# Reshaping a minibinder against an Rrf2 family regulator

The starting design is a 64-residue minibinder made of an N-terminal loop and two helices. It lays its first helix along a largely helical surface of the target, an Rrf2 family transcriptional regulator from Bacteroidota. All the structures here, and every judgement about binding, come from computation rather than experiment.

Target sequence: MFSNAAEYAIKACIWIALNSSEDRYVTINEIIEHTHLPRAFTAKTLQTLAKNKIVNSIKGPNGGFCIMHNKPEDISLLAIVQAIDGNGLIHNCVLGLDVCSDIKPCPAHPKFKPIRNEITNFLMNTSLKDLTRGIHEKEVFLKL

Starting binder: QSAFIPFHGPGDFDRFVELLLIRAFLLWMLRKARARGDGDAEEIIREMLEIVRRELEEVARRAQ

Predicted complex (target, then binder):
Amino acid sequence: MFSNAAEYAIKACIWIALNSSEDRYVTINEIIEHTHLPRAFTAKTLQTLAKNKIVNSIKGPNGGFCIMHNKPEDISLLAIVQAIDGNGLIHNCVLGLDVCSDIKPCPAHPKFKPIRNEITNFLMNTSLKDLTRGIHEKEVFLKL
Amino acid sequence: QSAFIPFHGPGDFDRFVELLLIRAFLLWMLRKARARGDGDAEEIIREMLEIVRRELEEVARRAQ
Repeated sequence: MFSNAAEYAIKACIWIALNSSEDRYVTINEIIEHTHLPRAFTAKTLQTLAKNKIVNSIKGPNGGFCIMHNKPEDISLLAIVQAIDGNGLIHNCVLGLDVCSDIKPCPAHPKFKPIRNEITNFLMNTSLKDLTRGIHEKEVFLKL
Repeated sequence: QSAFIPFHGPGDFDRFVELLLIRAFLLWMLRKARARGDGDAEEIIREMLEIVRRELEEVARRAQ
């Protein structure tokens, strides 16, 4: 369903959402050290997410990445996937999985359209805040 | 010391994310089952959510 790059992006965003705030930026080394994500993908992924305003990025010795929990807008899983993979997976065309339309794995048939629409609706209606609800601060951070 | 959630092994964060995504999907399915009045599906989904909740607590406990 997700590309490997989109999967890494979601993981990085979850880590940043759980471990950053307005006053605390998460460094790339912290992400790699504690999540064990591949370094090459992590650096490129974070640059792409910052360019697409999914995460906030600050340069310099106290810099890093953050996602604010109290922003008026939640970051949806769809926004993350679109930033990494573009509109290929979520395109309204029934050929969204078929980059050339003649490839067997993505036929332009009614059976695929309902499935793709359901996946798109799930991603659109699921935010990082929804994913991390109940985890940050009280329910699983009882001890470090 | 580690950050707010220090995962200690290379599979633990992957499992944690997987469980979060499964929980989100089950909650999405629960909303749909309620909308169509499918009480049998609702009951099954709630049981699956309880299993996921327990596994999330286990993974989070190991991370602390």

On the binder's first helix, Phe13, Phe16, Val17 and Leu20 cover a mostly hydrophobic target patch that includes Ile14, Trp15, Leu18, Leu131 and Ile135. Farther along, the binder's Ala24, Phe25 and Trp28 gather around target Phe122. Salt bridges join binder Asp14 to target Lys11 and binder Lys32 to target Glu118.

Each step makes one swap in the parent, meaning the best design so far, and is judged against it.

## The N-terminal loop and the second helix

Step 1 puts proline in place of Phe4, in the binder's opening loop, and computed binding is about the same. Phenylalanine rests against target Asn19, which the smaller proline only grazes, and binder Trp28 loses touch with target Asn125. Neither contact seems to matter much. The parent stays.

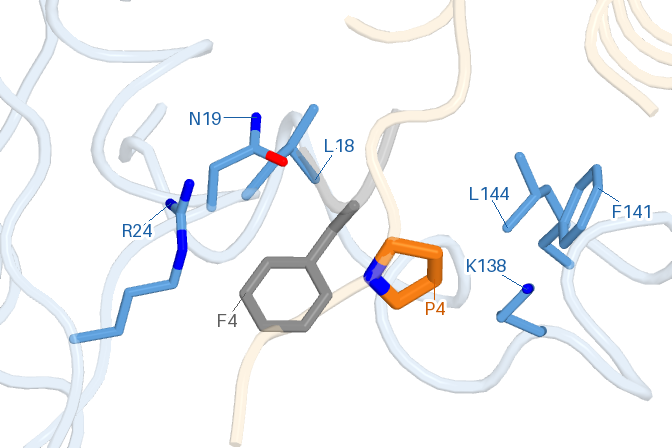
Proline in place of Phe4 with target Leu18, Asn19 and Arg24, showing the old side chain in gray, the new one in orange and the target's residues in blue. Throughout, dashed lines are the polar contacts of just the one model drawn; the description keeps to bonds found in a majority of the models.

Next door, valine in place of Ile5 is predicted to be neutral in step 2. The backbone hydrogen bond to target Asn19 disappears and valine finds no lasting partner, while binder Ala60 picks up target Phe141. The loss and gain may offset each other, and isoleucine is retained.

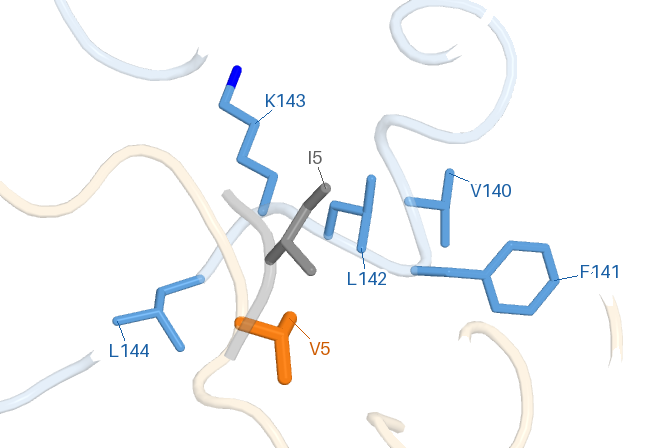
Valine in place of Ile5, with the old binder laid onto the new pose and target Val140 through Leu144 drawn.

Step 3 tries arginine in place of Glu50, on the second helix, and the modelled interaction holds level. Neither side chain keeps any contact with the target, which probably explains why reversing the charge does so little. Binder Ala60 again meets target Phe141, but the parent is unchanged.

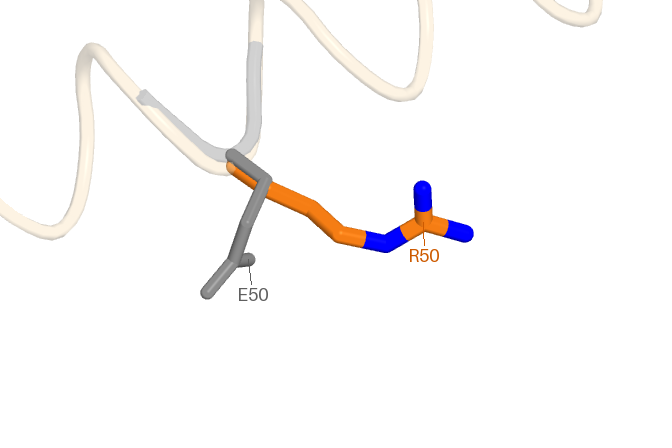
Arginine in place of Glu50, with no target residue close enough to draw.

## The first helix and the chain ends

With alanine in place of Phe13, step 4 is expected to reduce affinity sharply. Near the start of the first helix, the phenylalanine ring sits among target Lys11, Ile14, Trp15 and Thr35. A methyl group cannot fill that space, and the variant has no reliably predicted binding position. The ring looks like an anchor, and it stays.

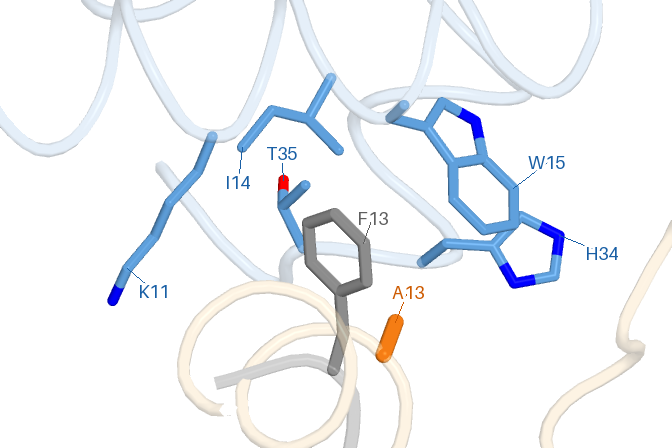
Alanine in place of Phe13, with target Lys11, Ile14, Trp15, His34 and Thr35.

One helical turn along, step 5 places isoleucine where Val17 was, and computed binding goes down. Both residues lie against target Lys11 and Ile14, but the binder shifts with isoleucine. A plausible reading is that valine already fills the space and an extra carbon nudges the helix out of its seat. Valine is kept.

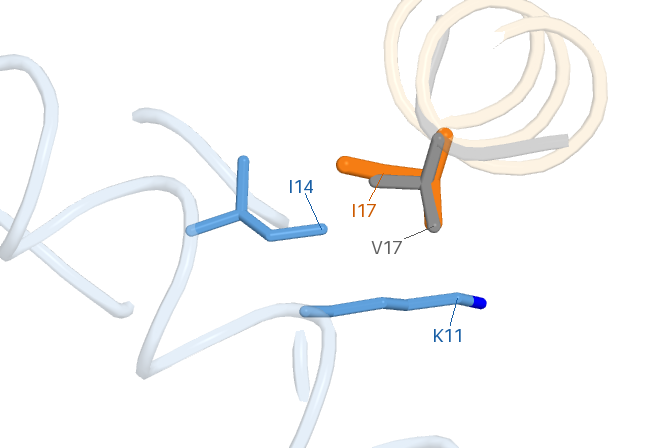
Isoleucine in place of Val17, beside target Lys11 and Ile14.

Threonine in place of Ser2, step 6, leaves predicted affinity where it was. Both are small polar residues, and neither settles against the target from this spot near the N-terminus. The parent carries on.

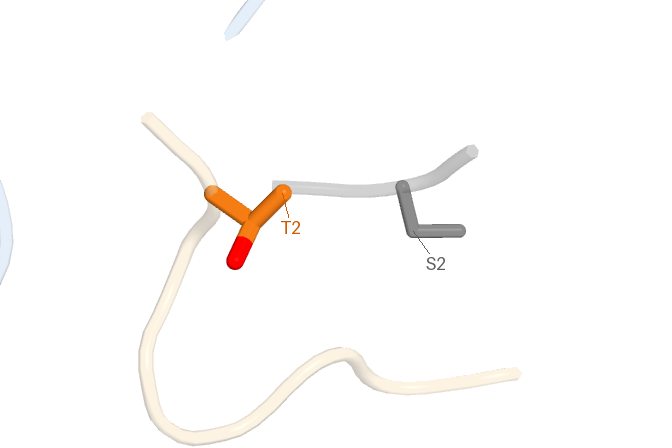
Threonine in place of Ser2, with the old binder laid onto the new pose and no target residue near enough to show.

At the opposite end, step 7 has asparagine in place of Gln64 and is also predicted to be neutral. Glutamine has no steady partner, and the shorter amide merely brushes target Val140, presumably too lightly to count. The swap is dropped.

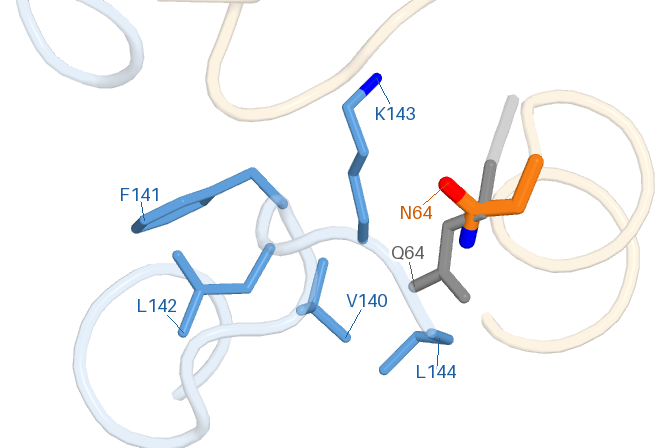
Asparagine in place of Gln64, with target Val140 through Leu144.

Step 8 returns to the first helix with leucine in place of Phe16, and the modelled interaction gets neither stronger nor weaker. The ring lies on target Leu18 and Ile135, whereas leucine only skims them and the binder shifts. This position apparently tolerates a smaller hydrophobic residue, though the parent keeps phenylalanine.

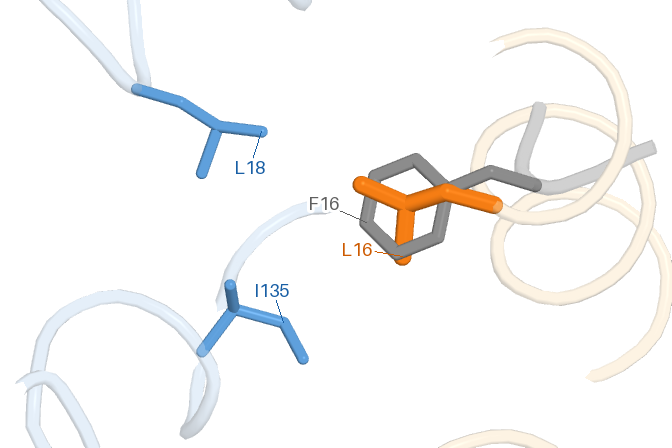
Leucine in place of Phe16, next to target Leu18 and Ile135.

Tryptophan in place of Leu20, midway along that helix, is predicted to be deleterious in step 9. Leucine nestles among target Ile14, Leu131 and Ile135. Tryptophan instead lies against Gly134, Ile135 and Lys138 and hydrogen-bonds to the Leu131 backbone.

The binder moves, and although its Asp14 and Phe25 gain some packing, Phe7 leaves target Trp15 and Phe16 leaves target Leu18. Binder Arg23 loses its own bond to the Leu131 backbone and ends up near the like charge of target Lys138. The indole is probably too bulky for this site, so leucine remains.

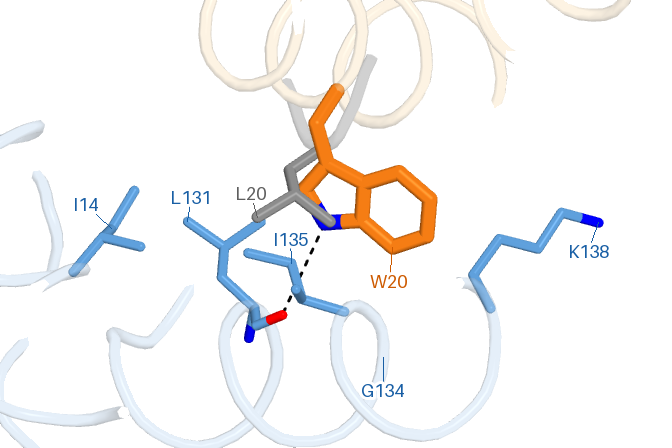
Tryptophan in place of Leu20, with target Ile14, Leu131, Gly134, Ile135 and Lys138.

## Around the target's Ile135 and His136

Step 10 introduces leucine in place of Ala60, late in the second helix, and computed binding goes up. Alanine has no stable contact in the parent, while leucine reaches target Ile135, which the binder's Phe16 and Leu20 also touch. The longer side chain likely buries more of this hydrophobic surface. This design becomes the parent.

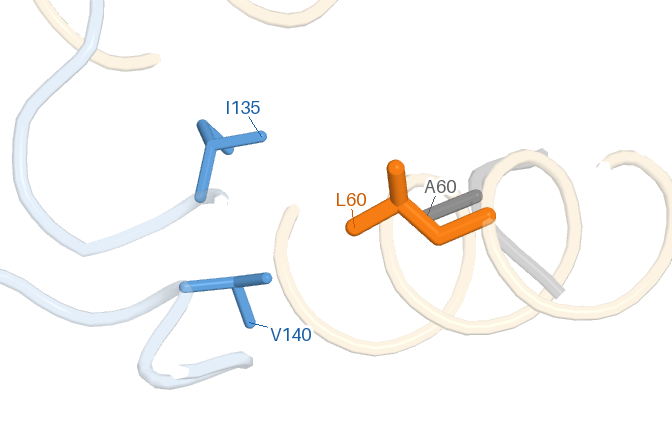
Leucine in place of Ala60, with target Ile135 and Val140.

Valine in place of Ile5 comes up again in step 11, and on this parent too it is predicted to be neutral. Isoleucine here touches target His136 and makes its backbone bond to Asn19, while valine just grazes Trp15. Binder Leu60 also slips off target Ile135. The contacts do not explain why these losses cost so little. Ile5 stays.

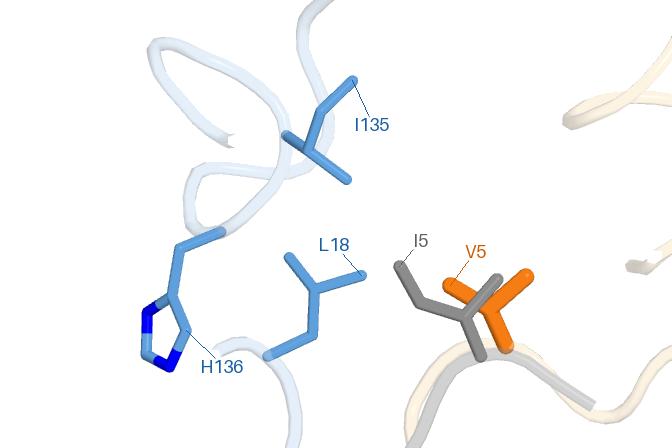
Valine in place of Ile5, with target Leu18, Ile135 and His136.

In step 12, asparagine in place of Ser2 makes no real difference to computed binding. Serine now sits at the fringe of target His136, and asparagine adds only a faint touch on Ser21. Like threonine earlier, it appears to find little to hold, and it is not adopted.

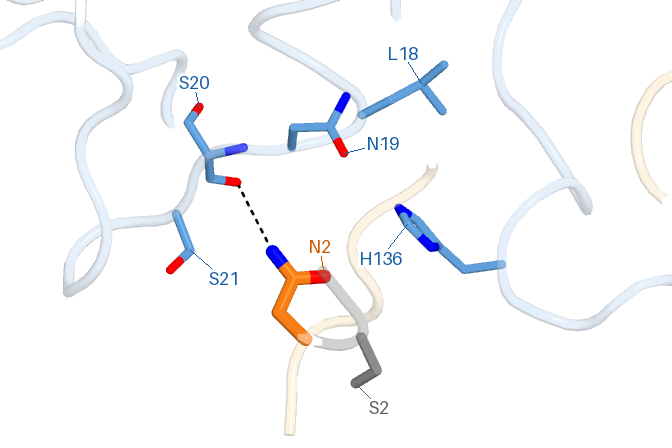
Asparagine in place of Ser2, with the old binder laid onto the new pose and target Asn19, Ser21 and His136 among the residues drawn.

Methionine in place of Ala3, step 13, is expected to bind about as well as the parent. Both loop residues make only glancing contact with target Leu18, Asn19 and His136. Extra hydrophobic length seems to offer little without somewhere to bury it, and alanine stays.

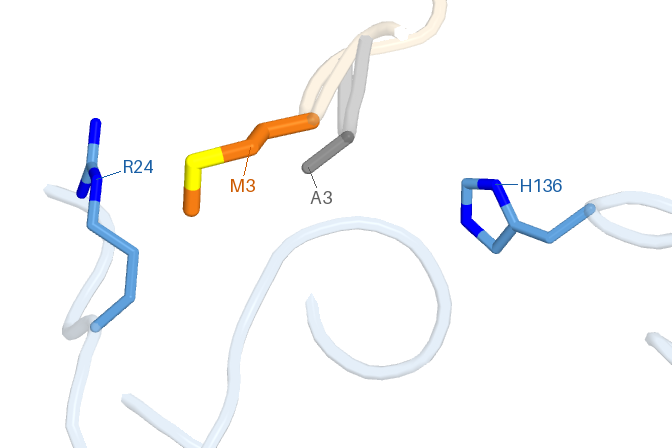
Methionine in place of Ala3, near target Arg24 and His136.

On the second helix, step 14 brings isoleucine in place of Leu56, with no appreciable change in the modelled interaction. Both isomers lean on target Val140, suggesting that this contact is indifferent to where the side chain branches. Leucine is retained.

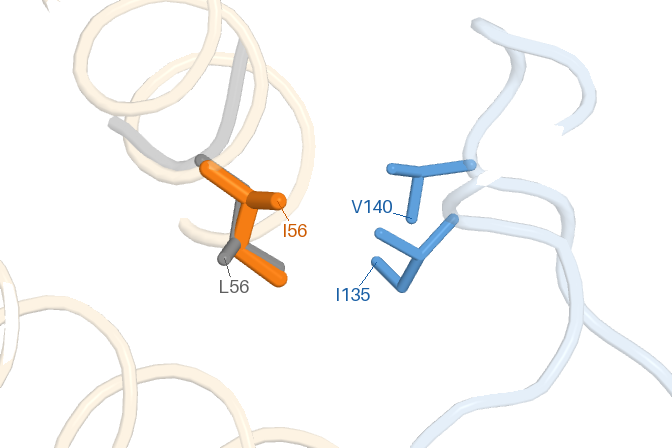
Isoleucine in place of Leu56, with target Ile135 and Val140.

## The loop by the target's His34, and the helices beyond

Step 15 puts serine in place of Phe7, in the N-terminal loop, and predicted affinity is little changed. The ring's contact with target Trp15 gives way to a serine contact with His34. Binder Ile5 leaves target Asn19 and His136 for Trp15, and binder Phe4 finds target Ile135. The loop seems able to rearrange and make up for the missing ring. The parent stands.

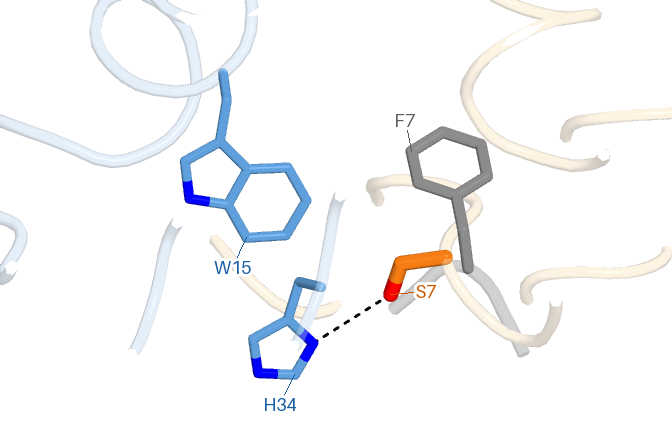
Serine in place of Phe7, with target Trp15 and His34.

Leucine in place of Ile22, on the first helix, is predicted to be neutral in step 16. Neither residue holds a contact with the target, so little is at stake in exchanging them. Binder Arg53 meets target Phe141 without evident benefit, and the swap is set aside.

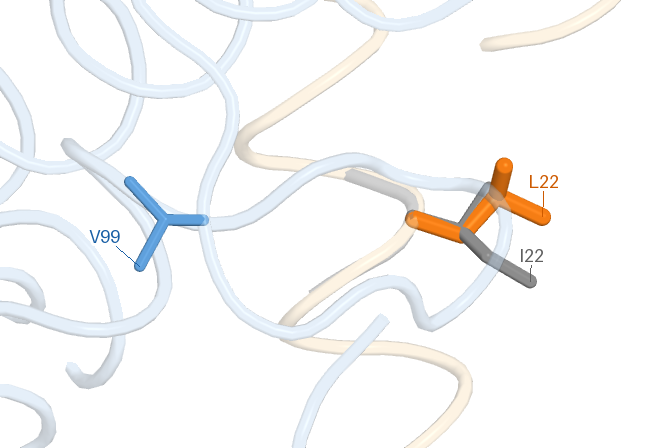
Leucine in place of Ile22, with target Val99.

With isoleucine in place of Pro6, back in the loop, the modelled interaction gets stronger in step 17. Proline barely reaches target His34, whereas isoleucine settles against it. Binder Phe4 also gains target Val26, and binder Arg53 gains target Phe141. A longer hydrophobic side chain suits the histidine ring, and removing proline's backbone constraint may help the loop fit. This is the new parent.

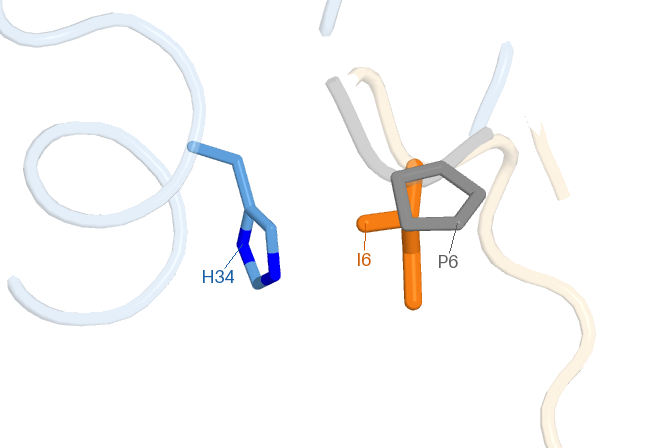
Isoleucine in place of Pro6, beside target His34.

Step 18 has alanine in place of Arg61, near the end of the second helix, and computed binding stays flat. Neither residue engages the target steadily, so the lost positive charge is probably irrelevant to the interface. Arginine is kept.

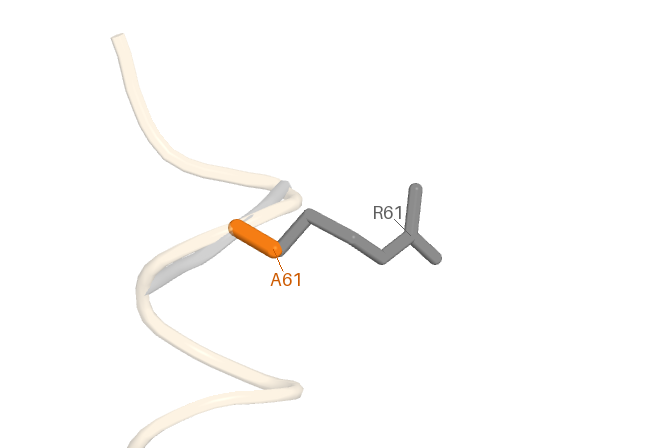
Alanine in place of Arg61, with no target residue within drawing range.

Glutamate in place of Leu27, on the first helix, is expected to enhance affinity in step 19. Leucine only brushes target Leu144. Glutamate forms a salt bridge with target Arg133, lies against Lys143 and hydrogen-bonds to that residue's backbone, though it also comes near the negative Asp130.

Binder Arg23 trades its bond to the target's Arg133 backbone for one to the Phe141 backbone, and sits close to Arg133's positive charge. Binder Ile5 gains target Ile135, while binder Arg53 loses Phe141. The new polar pairings appear to outweigh the like-charge encounters, and the swap is carried forward.

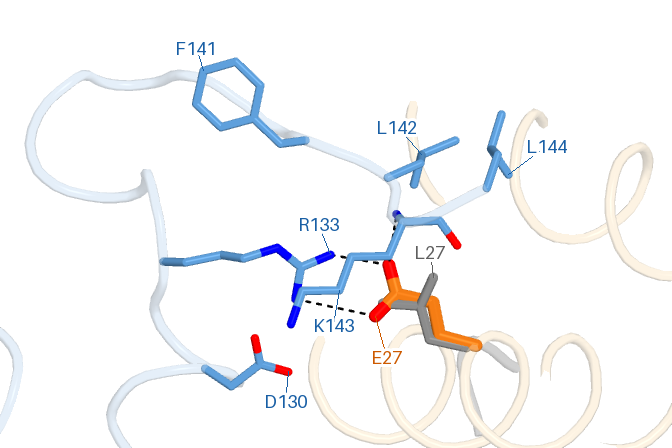
Glutamate in place of Leu27, with target Asp130, Arg133 and Phe141 through Leu144.

## The whole interface

The best design combines leucine in place of Ala60, isoleucine in place of Pro6 and glutamate in place of Leu27. It is expected to be a much stronger binder than the start, and its interface is predicted with confidence.

Final binder: QSAFIIFHGPGDFDRFVELLLIRAFLEWMLRKARARGDGDAEEIIREMLEIVRRELEEVLRRAQ

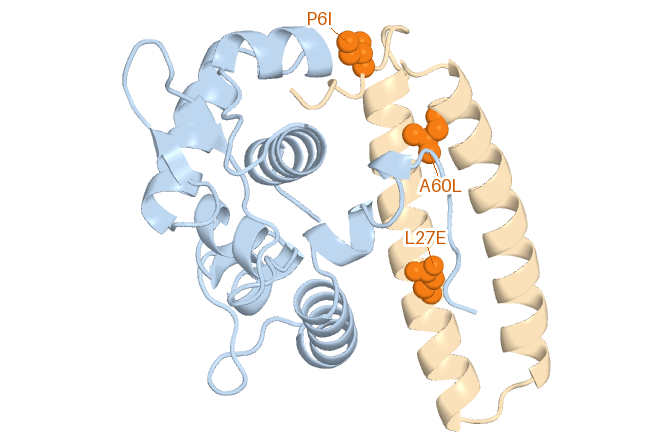
The final complex, with the target in pale blue, the binder in pale orange and the side chains that differ from the start as orange spheres.

The predictions favor a closely fitted hydrophobic face on the binder's first helix. That means a large ring at position 13 against target Lys11, Trp15 and Thr35, a compact valine at 17 beside target Ile14, and leucine at 20 against target Leu131 and Ile135. Position 16 accepts phenylalanine or leucine. The packing around target Phe122 and the salt bridges from binder Asp14 and Lys32 persist, though no swap tests them.

Around that core, the predicted gains come from positions that had little or no contact. They favor a branched hydrophobic residue at binder position 6 for target His34, leucine at 60 for target Ile135, and a carboxylate at 27 for target Arg133 and the Lys143 backbone.

The predictions argue against stripping the ring from position 13 or adding bulk at 17 or 20. They offer little reward for the swaps tried at the binder's tips, or at positions such as 22, 50 and 61, where neither the old side chain nor the new one engages the target.